# Reshaping a nanobody against an XRE family regulator

Our target was a bacterial XRE family transcriptional regulator.

Target sequence: MQSVIYSHFNELRRKKSLSENRDISVRAVARETNMTLGTVQRVANSETVGSVRIQTLEALCRYFGVGVGELIEYREDEVK

Starting nanobody, numbered sequentially along the chain rather than by an antibody scheme: DVQLVESGGGVVQPGGSLRLSCVASGYDFRYYDMGWYRQAPGKEREKVAHISAVSYTTYADSAKGRFTISRDESKNTVYLQMNSLRPEDTAAYYCRAERPLLGEDYWGQGTLVTVSS

Folding the sequences together gives this model.
């Protein structure tokens, strides 16, 4: 089991792109939230999202207009 | 529910200034994108200015350089400072609060701005 915290960042980014009828890249999120690209990339990757500051997760919740449960999810991956 | 109340409209001469206010209640203001829209008689409602929950702003071409949107979380208020007003800015101005990814979209009742000599 590699990760128990799953990031929905990319799903939310795609939904926001559709809602606003524009392409919202990871770099665009960084610009619009005043974060480094590296910080946003860590949130986007389930293997690294657990190491980000809580304040980073809050700012992205504000950016997407969602609660933390929409941004990240506790999971236990299953292996056959 | 979110309730939005606009104020600050009125009659002003060309070249004048107005500041519109929109006071929000019934929600956590920090998580909403806010915007100002306007509708002139016989026209469709159009976006004028937008400010995200993280204070990223965008403007319609007709507003750039003349209008400024801002938000004050301590007062649950969004503002539109309108300078160098022109007769074509005459419209009803509406405040909008949204969290589109959760399907939330709220409008105020509007405030009238008339620019005439």
């Amino acid at each position: 089991m590699q990760s128990v915290i799953y990031s929905h960042f990319n799903e939310l980014r795609r939904k926001k792109s559709l809602s606003e009828n524009r392409d919202i890249s990871v770099r665009a999120v960084a610009r619009e939230t005043n974060m480094t690209l590296g910080t946003v990339q860590r949130v986007a990757n389930s293997e690294t999202v657990g190491s980000v500051r809580i304040q980073t997760l809050e700012a992205l919740c504000r950016y997407f207009g969602v609660g933390v449960g929409e941004l990240i999810e506790y999971r236990e991956d299953e292996v056959k | 529910d979110v309730q939005l109340v606009e104020s600050g409209g009125g009659v002003v001469q060309p070249g004048g200034s107005l500041r519109l206010s929109c006071v929000a209640s019934g929600y956590d203001f920090r998580y909403y994108d806010m915007g100002w829209y306007r509708q002139a008689p016989g026209k469709e409602r159009e976006k004028v200015a937008h400010i995200s929950a993280v204070s990223y702003t965008t403007y319609a071409d007709s507003a750039k350089g003349r209008f400024t949107i801002s938000r004050d979380e301590s007062k649950n208020t969004v503002y539109l400072q309108m300078n160098s007003l022109r007769p074509e800015d005459t419209a009803a101005y509406y405040c909008r609060a949204e969290r589109p990814l959760l399907g939330e979209d709220y409008w105020g009742q509007g405030t009238l701005v008339t620019v005439s000599s």

Every structure and binding outcome here is a computational prediction, and none has been measured.

## 1. R99->M

We began in the nanobody's CDR3, where R99 lay against the target's G65 and hydrogen-bonded to its backbone. With R99->M, the mutant was likely a poorer binder than its parent, the starting design, which stayed in place. No reliable pose emerged. Methionine cannot donate a side-chain hydrogen bond, so an anchor to this target loop may have been lost.

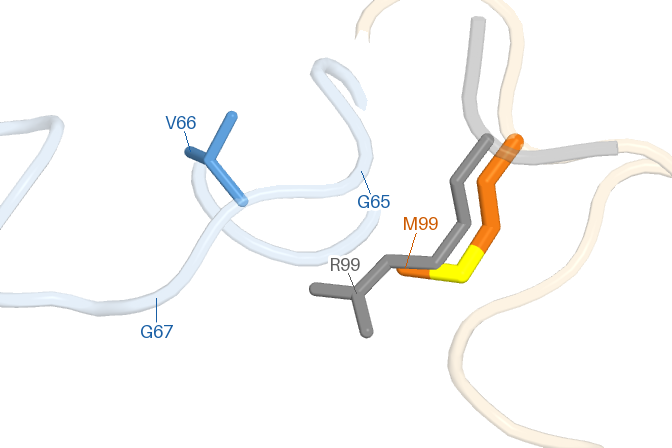
R99->M near target G65, V66 and G67, with the old side chain gray, the new one orange and target residues blue. In every panel, a dashed line is a polar contact in that particular model; some don't hold up in repeat predictions, and the text doesn't count them.

## 2. S52->N

In CDR2, S52 had no consistent contact with the target. When the binder took on S52->N, its predicted engagement was greatly enhanced, and this mutant became the parent.

N52 hydrogen-bonded to the backbone of target E32, presumably because an amide reaches farther than serine's hydroxyl. Binder Y31, V54 and Y56 picked up target G65, A59 and R31, respectively, although V54 and CDR3 also gave up some packing.

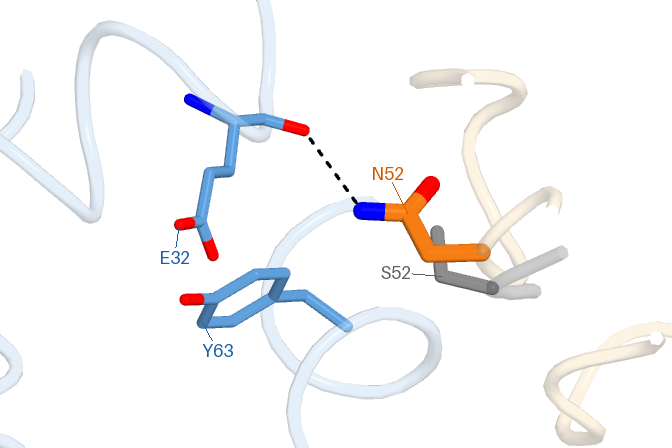
S52->N with target E32 and Y63.

## 3. R30->E

R30->E reversed a charge in CDR1. The arginine had formed a salt bridge with target E58, rested against target R62 and hydrogen-bonded to it through the binder's backbone. The prediction was a loss of affinity, so the parent stood.

E30 still touched R62, but the salt bridge and hydrogen bond were gone, as was binder A53's backbone bond to R62. Placing a negative charge near E58 probably contributed.

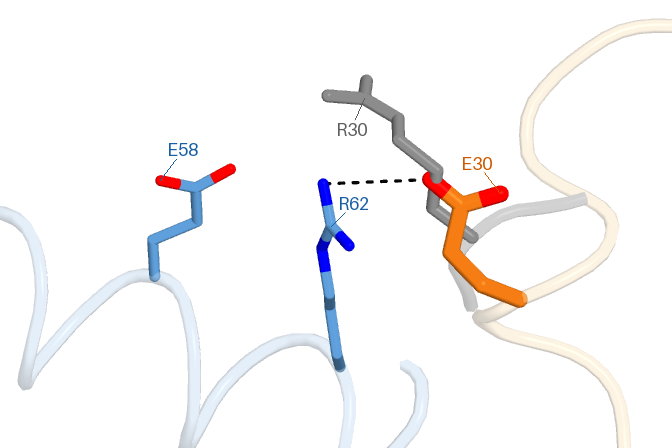
R30->E with target E58 and R62.

## 4. V54->P and L101->R

Here two loops changed together. V54 in CDR2 had rested on target T33 and A59, and L101 in CDR3 on target K15, K16 and F64. Bearing V54->P and L101->R, the binder was predicted to bind far less strongly, and the parent remained.

The model could not place it with confidence. Proline may have distorted CDR2, or arginine may have been repelled by the target's lysines; this mutant cannot tell us which.

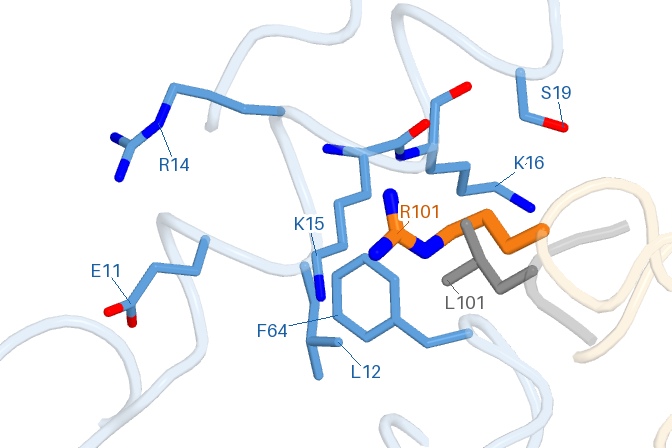
L101->R, overlaid on the parent's pose, with target residues including K15, K16 and F64.

## 5. A53->D and R99->M

A53, in CDR2, sat against target R62 and bonded to it through the binder's backbone, while R99 held target G65. Relative to the parent, A53->D with R99->M seemed in the model to strongly disfavor complex formation, and neither was kept.

Again there was no dependable pose. M99 had already done poorly alone in the starting design, so we cannot assume the aspartate was responsible.

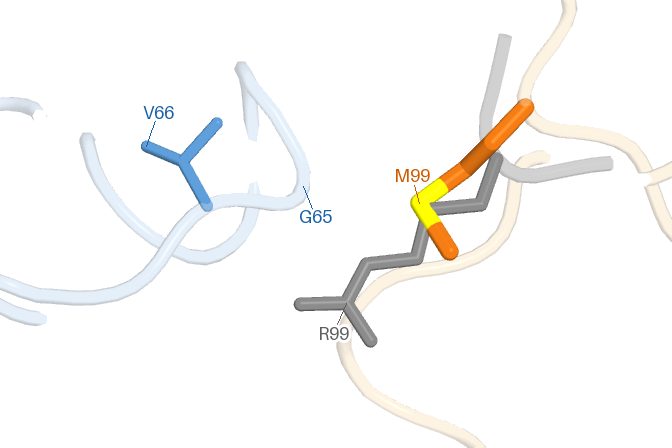
R99->M, overlaid on the parent's pose, with target G65 and V66.

## 6. S55->G and L101->I

S55->G removed a CDR2 side chain with no steady partner, and L101->I reshaped the CDR3 residue lying on target K15, K16 and F64. This mutant was likely a better binder than the parent, and both substitutions went forward.

G55 made no lasting contact either. I101 kept leucine's partners and added target L12 and V66, while binder L102 regained V66 and Y31 left target G65. A snugger hydrophobic fit is plausible, as is a more accommodating glycine turn, but this comparison alone could not divide the credit.

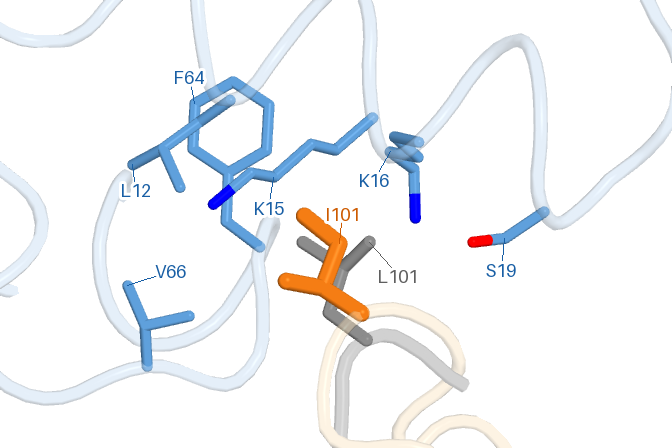
L101->I with target L12, K15, K16, S19, F64 and V66.

## 7. R30->F and Y56->S

In the new parent, R30's backbone bonded to target R62, and Y56 in CDR2 leaned on target R31 and E32. With R30->F and Y56->S, predicted engagement was severely impaired, so we stayed with the parent.

F30 kept the backbone bond and packed against R62, whereas S56 found no steady partner. Binder N52 lost its hydrogen bond, and binder D33 its salt bridge to target K16. Removing the tyrosine ring may have loosened CDR2, though F30 could share the blame.

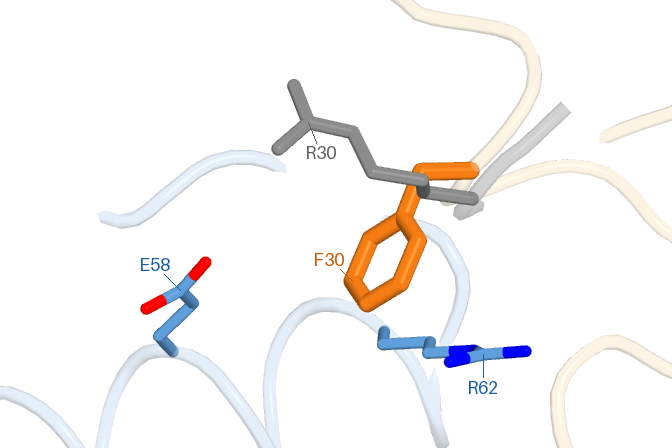
R30->F with target E58 and R62.

## 8. I101->L

I101->L restored leucine in CDR3 while keeping G55. The isoleucine had touched target L12, K15, K16, F64 and V66. The predicted outcome was a loss of affinity, and I101 stayed.

Leucine touched those same residues, so the contacts do not explain the difference. We do learn that isoleucine itself mattered in this background, perhaps because branching closer to the backbone gives a better fit.

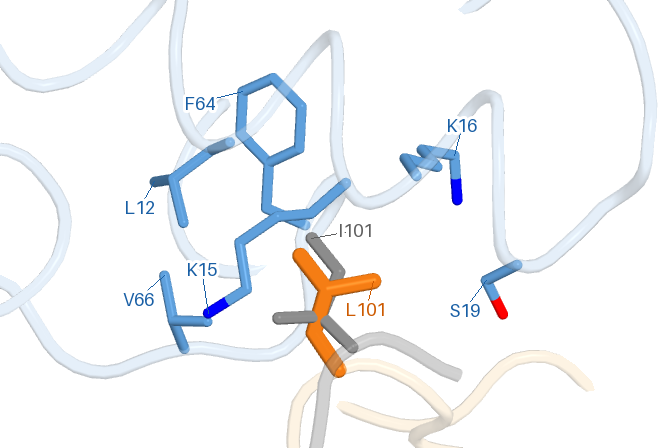
I101->L with target L12, K15, K16, S19, F64 and V66.

## 9. R99->H

Now we returned to R99 in CDR3 and its hydrogen bond to the backbone of target G65. Bearing R99->H, the binder was expected to bind much less strongly, and arginine was retained.

H99 made no consistent contact and the pose shifted. Binder R30 and A53 lost their backbone bonds to target R62, and I101 left target L12. Histidine can donate a hydrogen bond but is short; methionine is flexible but has no such donor. The position appears to need both reach and a donor.

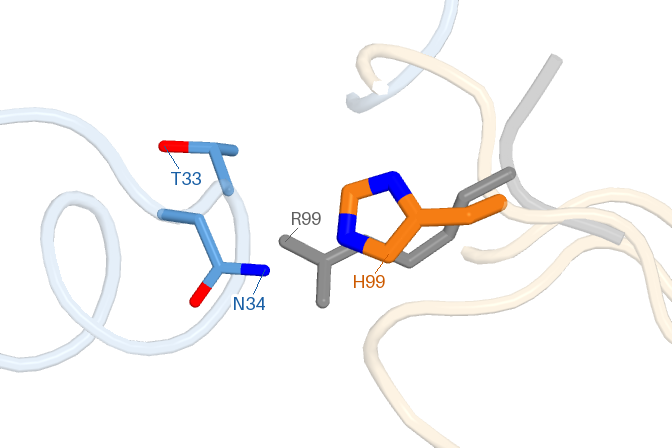
R99->H with target T33 and N34, the parent overlaid on the mutant's pose.

## 10. Y31->L and Y56->I

Two tyrosines became aliphatic: Y31 in CDR1, which lay on target C61 and R62, and Y56 in CDR2, on target R31 and E32. In the model, Y31->L with Y56->I seemed to heavily disfavor complex formation, leaving the parent in place.

L31 kept only R62, and I56 traded R31 for target R22. Binder N52 switched from the target's E32 backbone to its E20, and binder D33 lost its salt bridge. Flat rings may cover these surfaces better, but the two effects could not be separated.

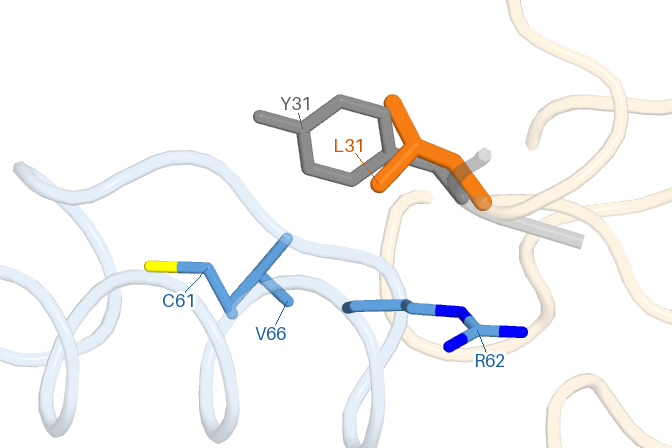
Y31->L with target C61, R62 and V66.

## 11. Y56->W

Y56->W enlarged the CDR2 ring resting on target R31 and E32. The mutant was likely a far poorer binder than the parent and was dropped.

W56 kept both partners, yet binder R30 and A53 lost their backbone bonds to target R62, and R30's positive charge now sat near that arginine. The larger ring may have nudged the binder out of register. Being aromatic was evidently not enough.

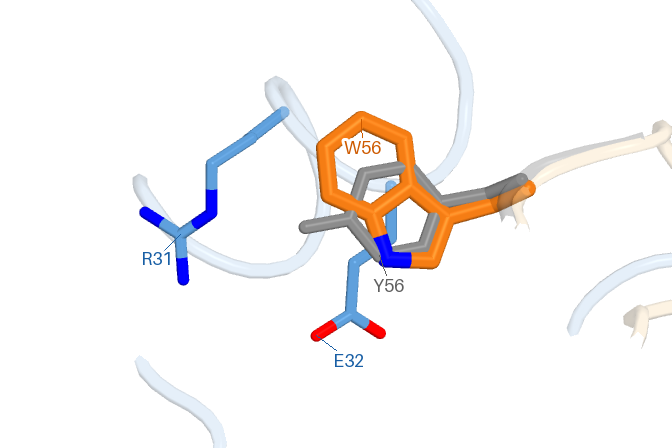
Y56->W with target R31 and E32.

## 12. I101->F

I101->F put a ring at the CDR3 position nestled among target L12, K15, K16, F64 and V66. Predicted engagement was badly impaired, and the parent stood.

No trustworthy pose was found. Phenylalanine is hydrophobic but broad and rigid, and with even leucine trailing isoleucine, this patch seems selective about shape.

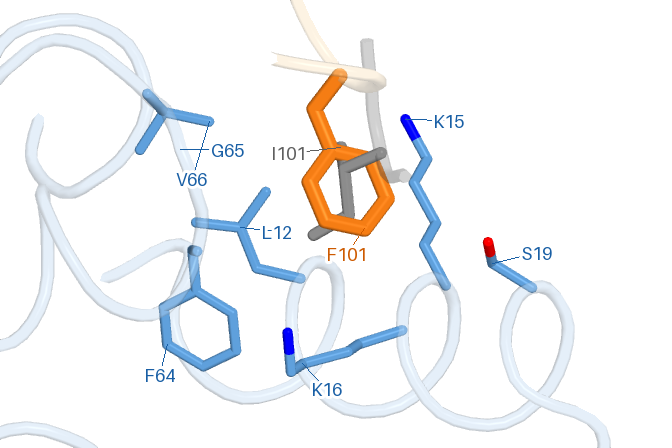
I101->F with target residues including L12, K15, K16, F64 and V66.

## 13. A53->W and V54->L

Next, two CDR2 neighbors grew. A53 had packed and backbone-bonded against target R62, and V54 had touched target T33 and A59. For A53->W with V54->L, the prediction was a large loss of affinity, and neither went forward.

The model settled on no convincing arrangement. Crowding against the target's helix is a reasonable guess, though either side chain could have caused it.

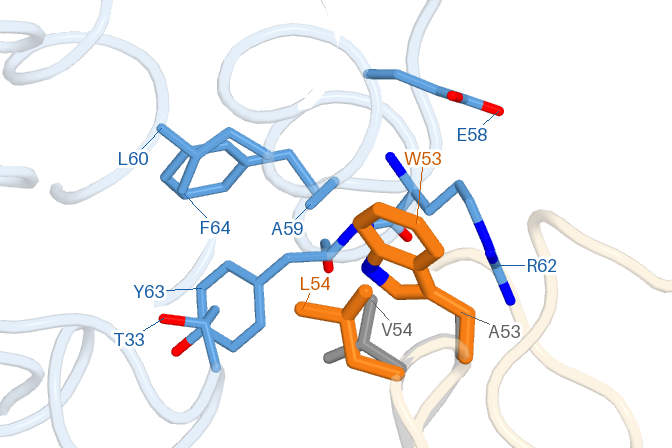
A53->W and V54->L, overlaid on the parent's pose, with target residues including T33, A59, R62 and Y63.

## 14. Y31->M and N52->Y

Y31->M replaced the CDR1 ring on target C61 and R62, while N52->Y replaced the CDR2 amide bonded to target E32's backbone. Bearing both, the binder was predicted to bind far less strongly, so the parent remained.

Its pose was too uncertain to interpret. Tyrosine may be too bulky for asparagine's place, but we cannot exclude a contribution from M31.

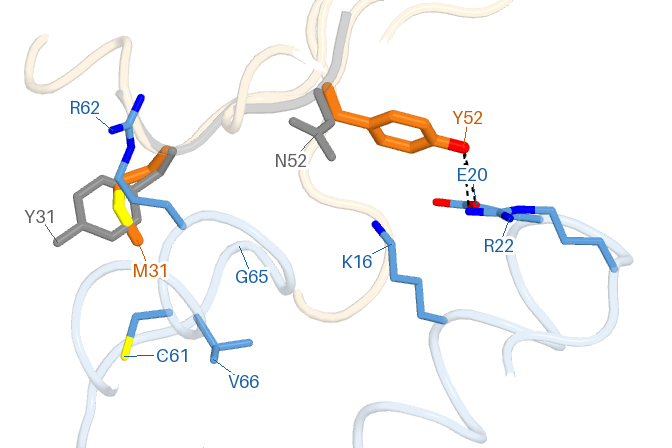
Y31->M and N52->Y with target residues including K16, E20, C61 and R62.

## 15. V54->I and Y56->K

Within CDR2, V54 touched target T33 and A59, and Y56 touched target R31 and E32. Relative to the parent, V54->I with Y56->K was computed to sharply disfavor complex formation, and both were discarded.

I54 moved onto target E32 and Y63, while K56 found no steady partner despite its charge complementing E32. The polar links from binder D33, N52 and R99 disappeared. Losing Y56's packing would fit the earlier mutants, although I54's role remained unresolved.

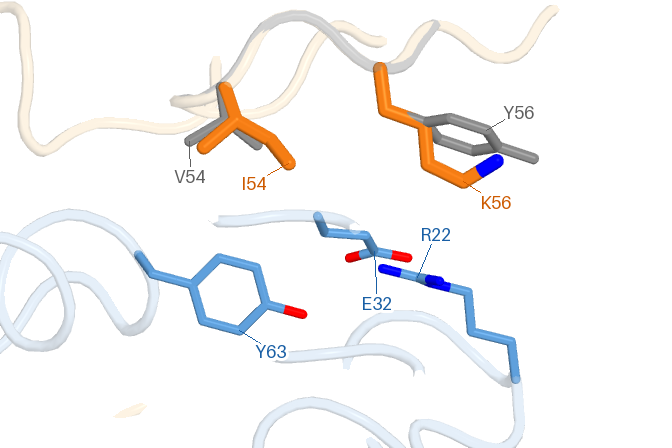
V54->I and Y56->K with target R22, E32 and Y63, the parent overlaid on the mutant's pose.

## 16. Y31->S

Y31->S shrank the CDR1 residue lying on target C61 and R62. This mutant was likely on par with the parent, which we kept.

S31 touched only R62 and the pose shifted. Binder D28 gained a salt bridge to R62 and N52 switched to target E20, while R30's backbone bond and D33's salt bridge vanished. The new contacts may have offset the losses. The ring was thus dispensable here, a warning against blaming position 31 alone for the earlier double mutants.

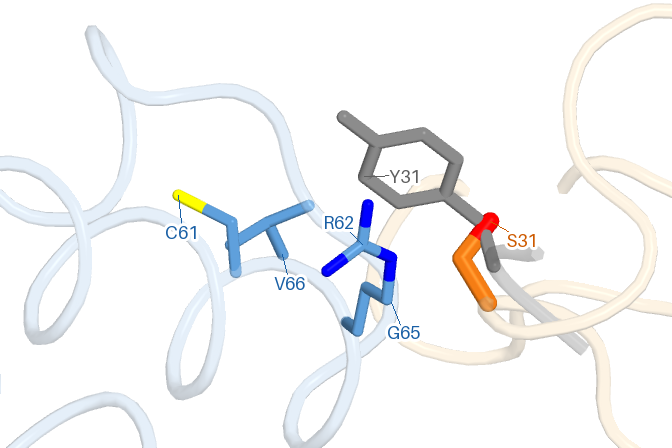
Y31->S with target C61, R62, G65 and V66.

## 17. N52->I and L102->R

N52 in CDR2 bonded to target E32's backbone, and L102 in CDR3 lay on target V66. Once the binder took on N52->I and L102->R, its expected engagement was greatly impaired, and the parent held.

I52 packed against target E32 and Y63 without a hydrogen bond. R102 exchanged V66 for a salt bridge to target E70, and binder I101 lost target K16. The new charge pair apparently could not make up for the losses, though neither substitution was tested alone.

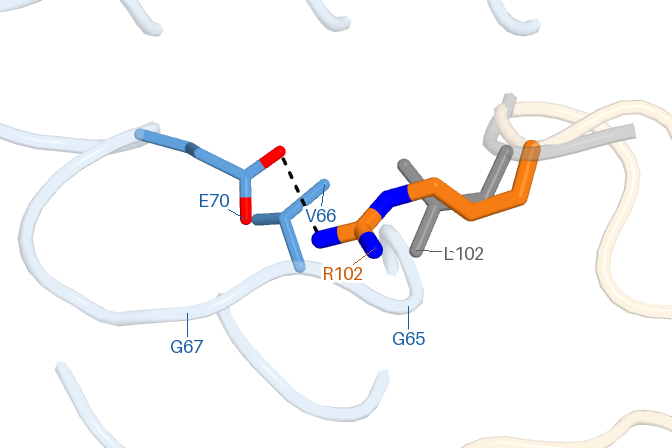
L102->R with target G65, V66, G67 and E70.

## 18. A53->T

A53->T added a small polar branch in CDR2, where alanine had packed against target R62 and bonded to it through the binder's backbone. The predicted outcome was a gain of affinity, and the mutant became the parent.

T53 hydrogen-bonded to the backbone of target R62 and Y63, probably through its hydroxyl. Binder N52 moved from target E32 to bond with and pack against target E20. These gains seemingly outweighed the loss of binder D33's salt bridge and R30's backbone bond, and the approach of R30's positive charge to R62.

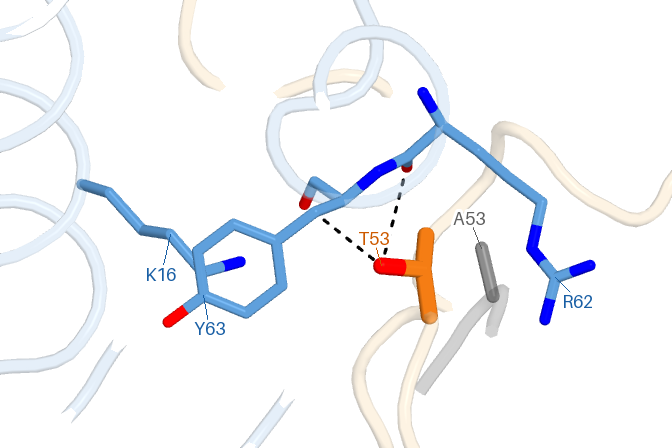
A53->T with target K16, R62 and Y63.

## What this target wants from a binder

That last mutant was the best overall. Carrying S52->N, A53->T, S55->G and L101->I, it had a confidently modelled interface and was predicted to bind far better than the starting design.

Final nanobody: DVQLVESGGGVVQPGGSLRLSCVASGYDFRYYDMGWYRQAPGKEREKVAHINTVGYTTYADSAKGRFTISRDESKNTVYLQMNSLRPEDTAAYYCRAERPILGEDYWGQGTLVTVSS

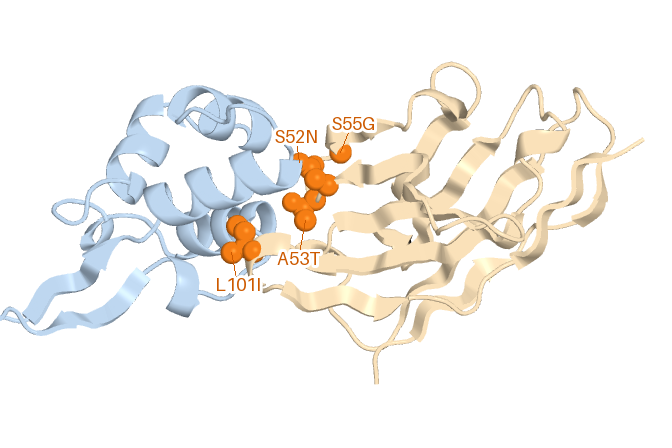
The final complex, with the target pale blue, the binder pale orange and side chains that differ from the start as orange spheres.

The predictions favored compact hydrogen-bonding side chains in CDR2: asparagine at 52, near target E20 and E32, and threonine at 53, against the backbone of target R62 and Y63. Beside them, they favored keeping V54 and Y56, which ended on target E32 and Y63 and on target R22, respectively. G55 came along without a separate test of its benefit.

In CDR3, they favored the long hydrogen-bond donor R99 beside target G65, and isoleucine at 101 among target L12, K15, K16, F64 and V66. L102 extended that packing to target V66 and E70. In CDR1, R30 was preferable to glutamate, while position 31 tolerated serine.

The predictions argued against extra bulk at 56 or 101, against methionine or histidine at 99, and against a negative charge at 30. Large hydrophobic residues at 52 or 53 and arginine at 101 or 102 also fared poorly, though only in double mutants. Overall, the modelled target preferred modest side chains that fitted closely and satisfied its exposed polar groups.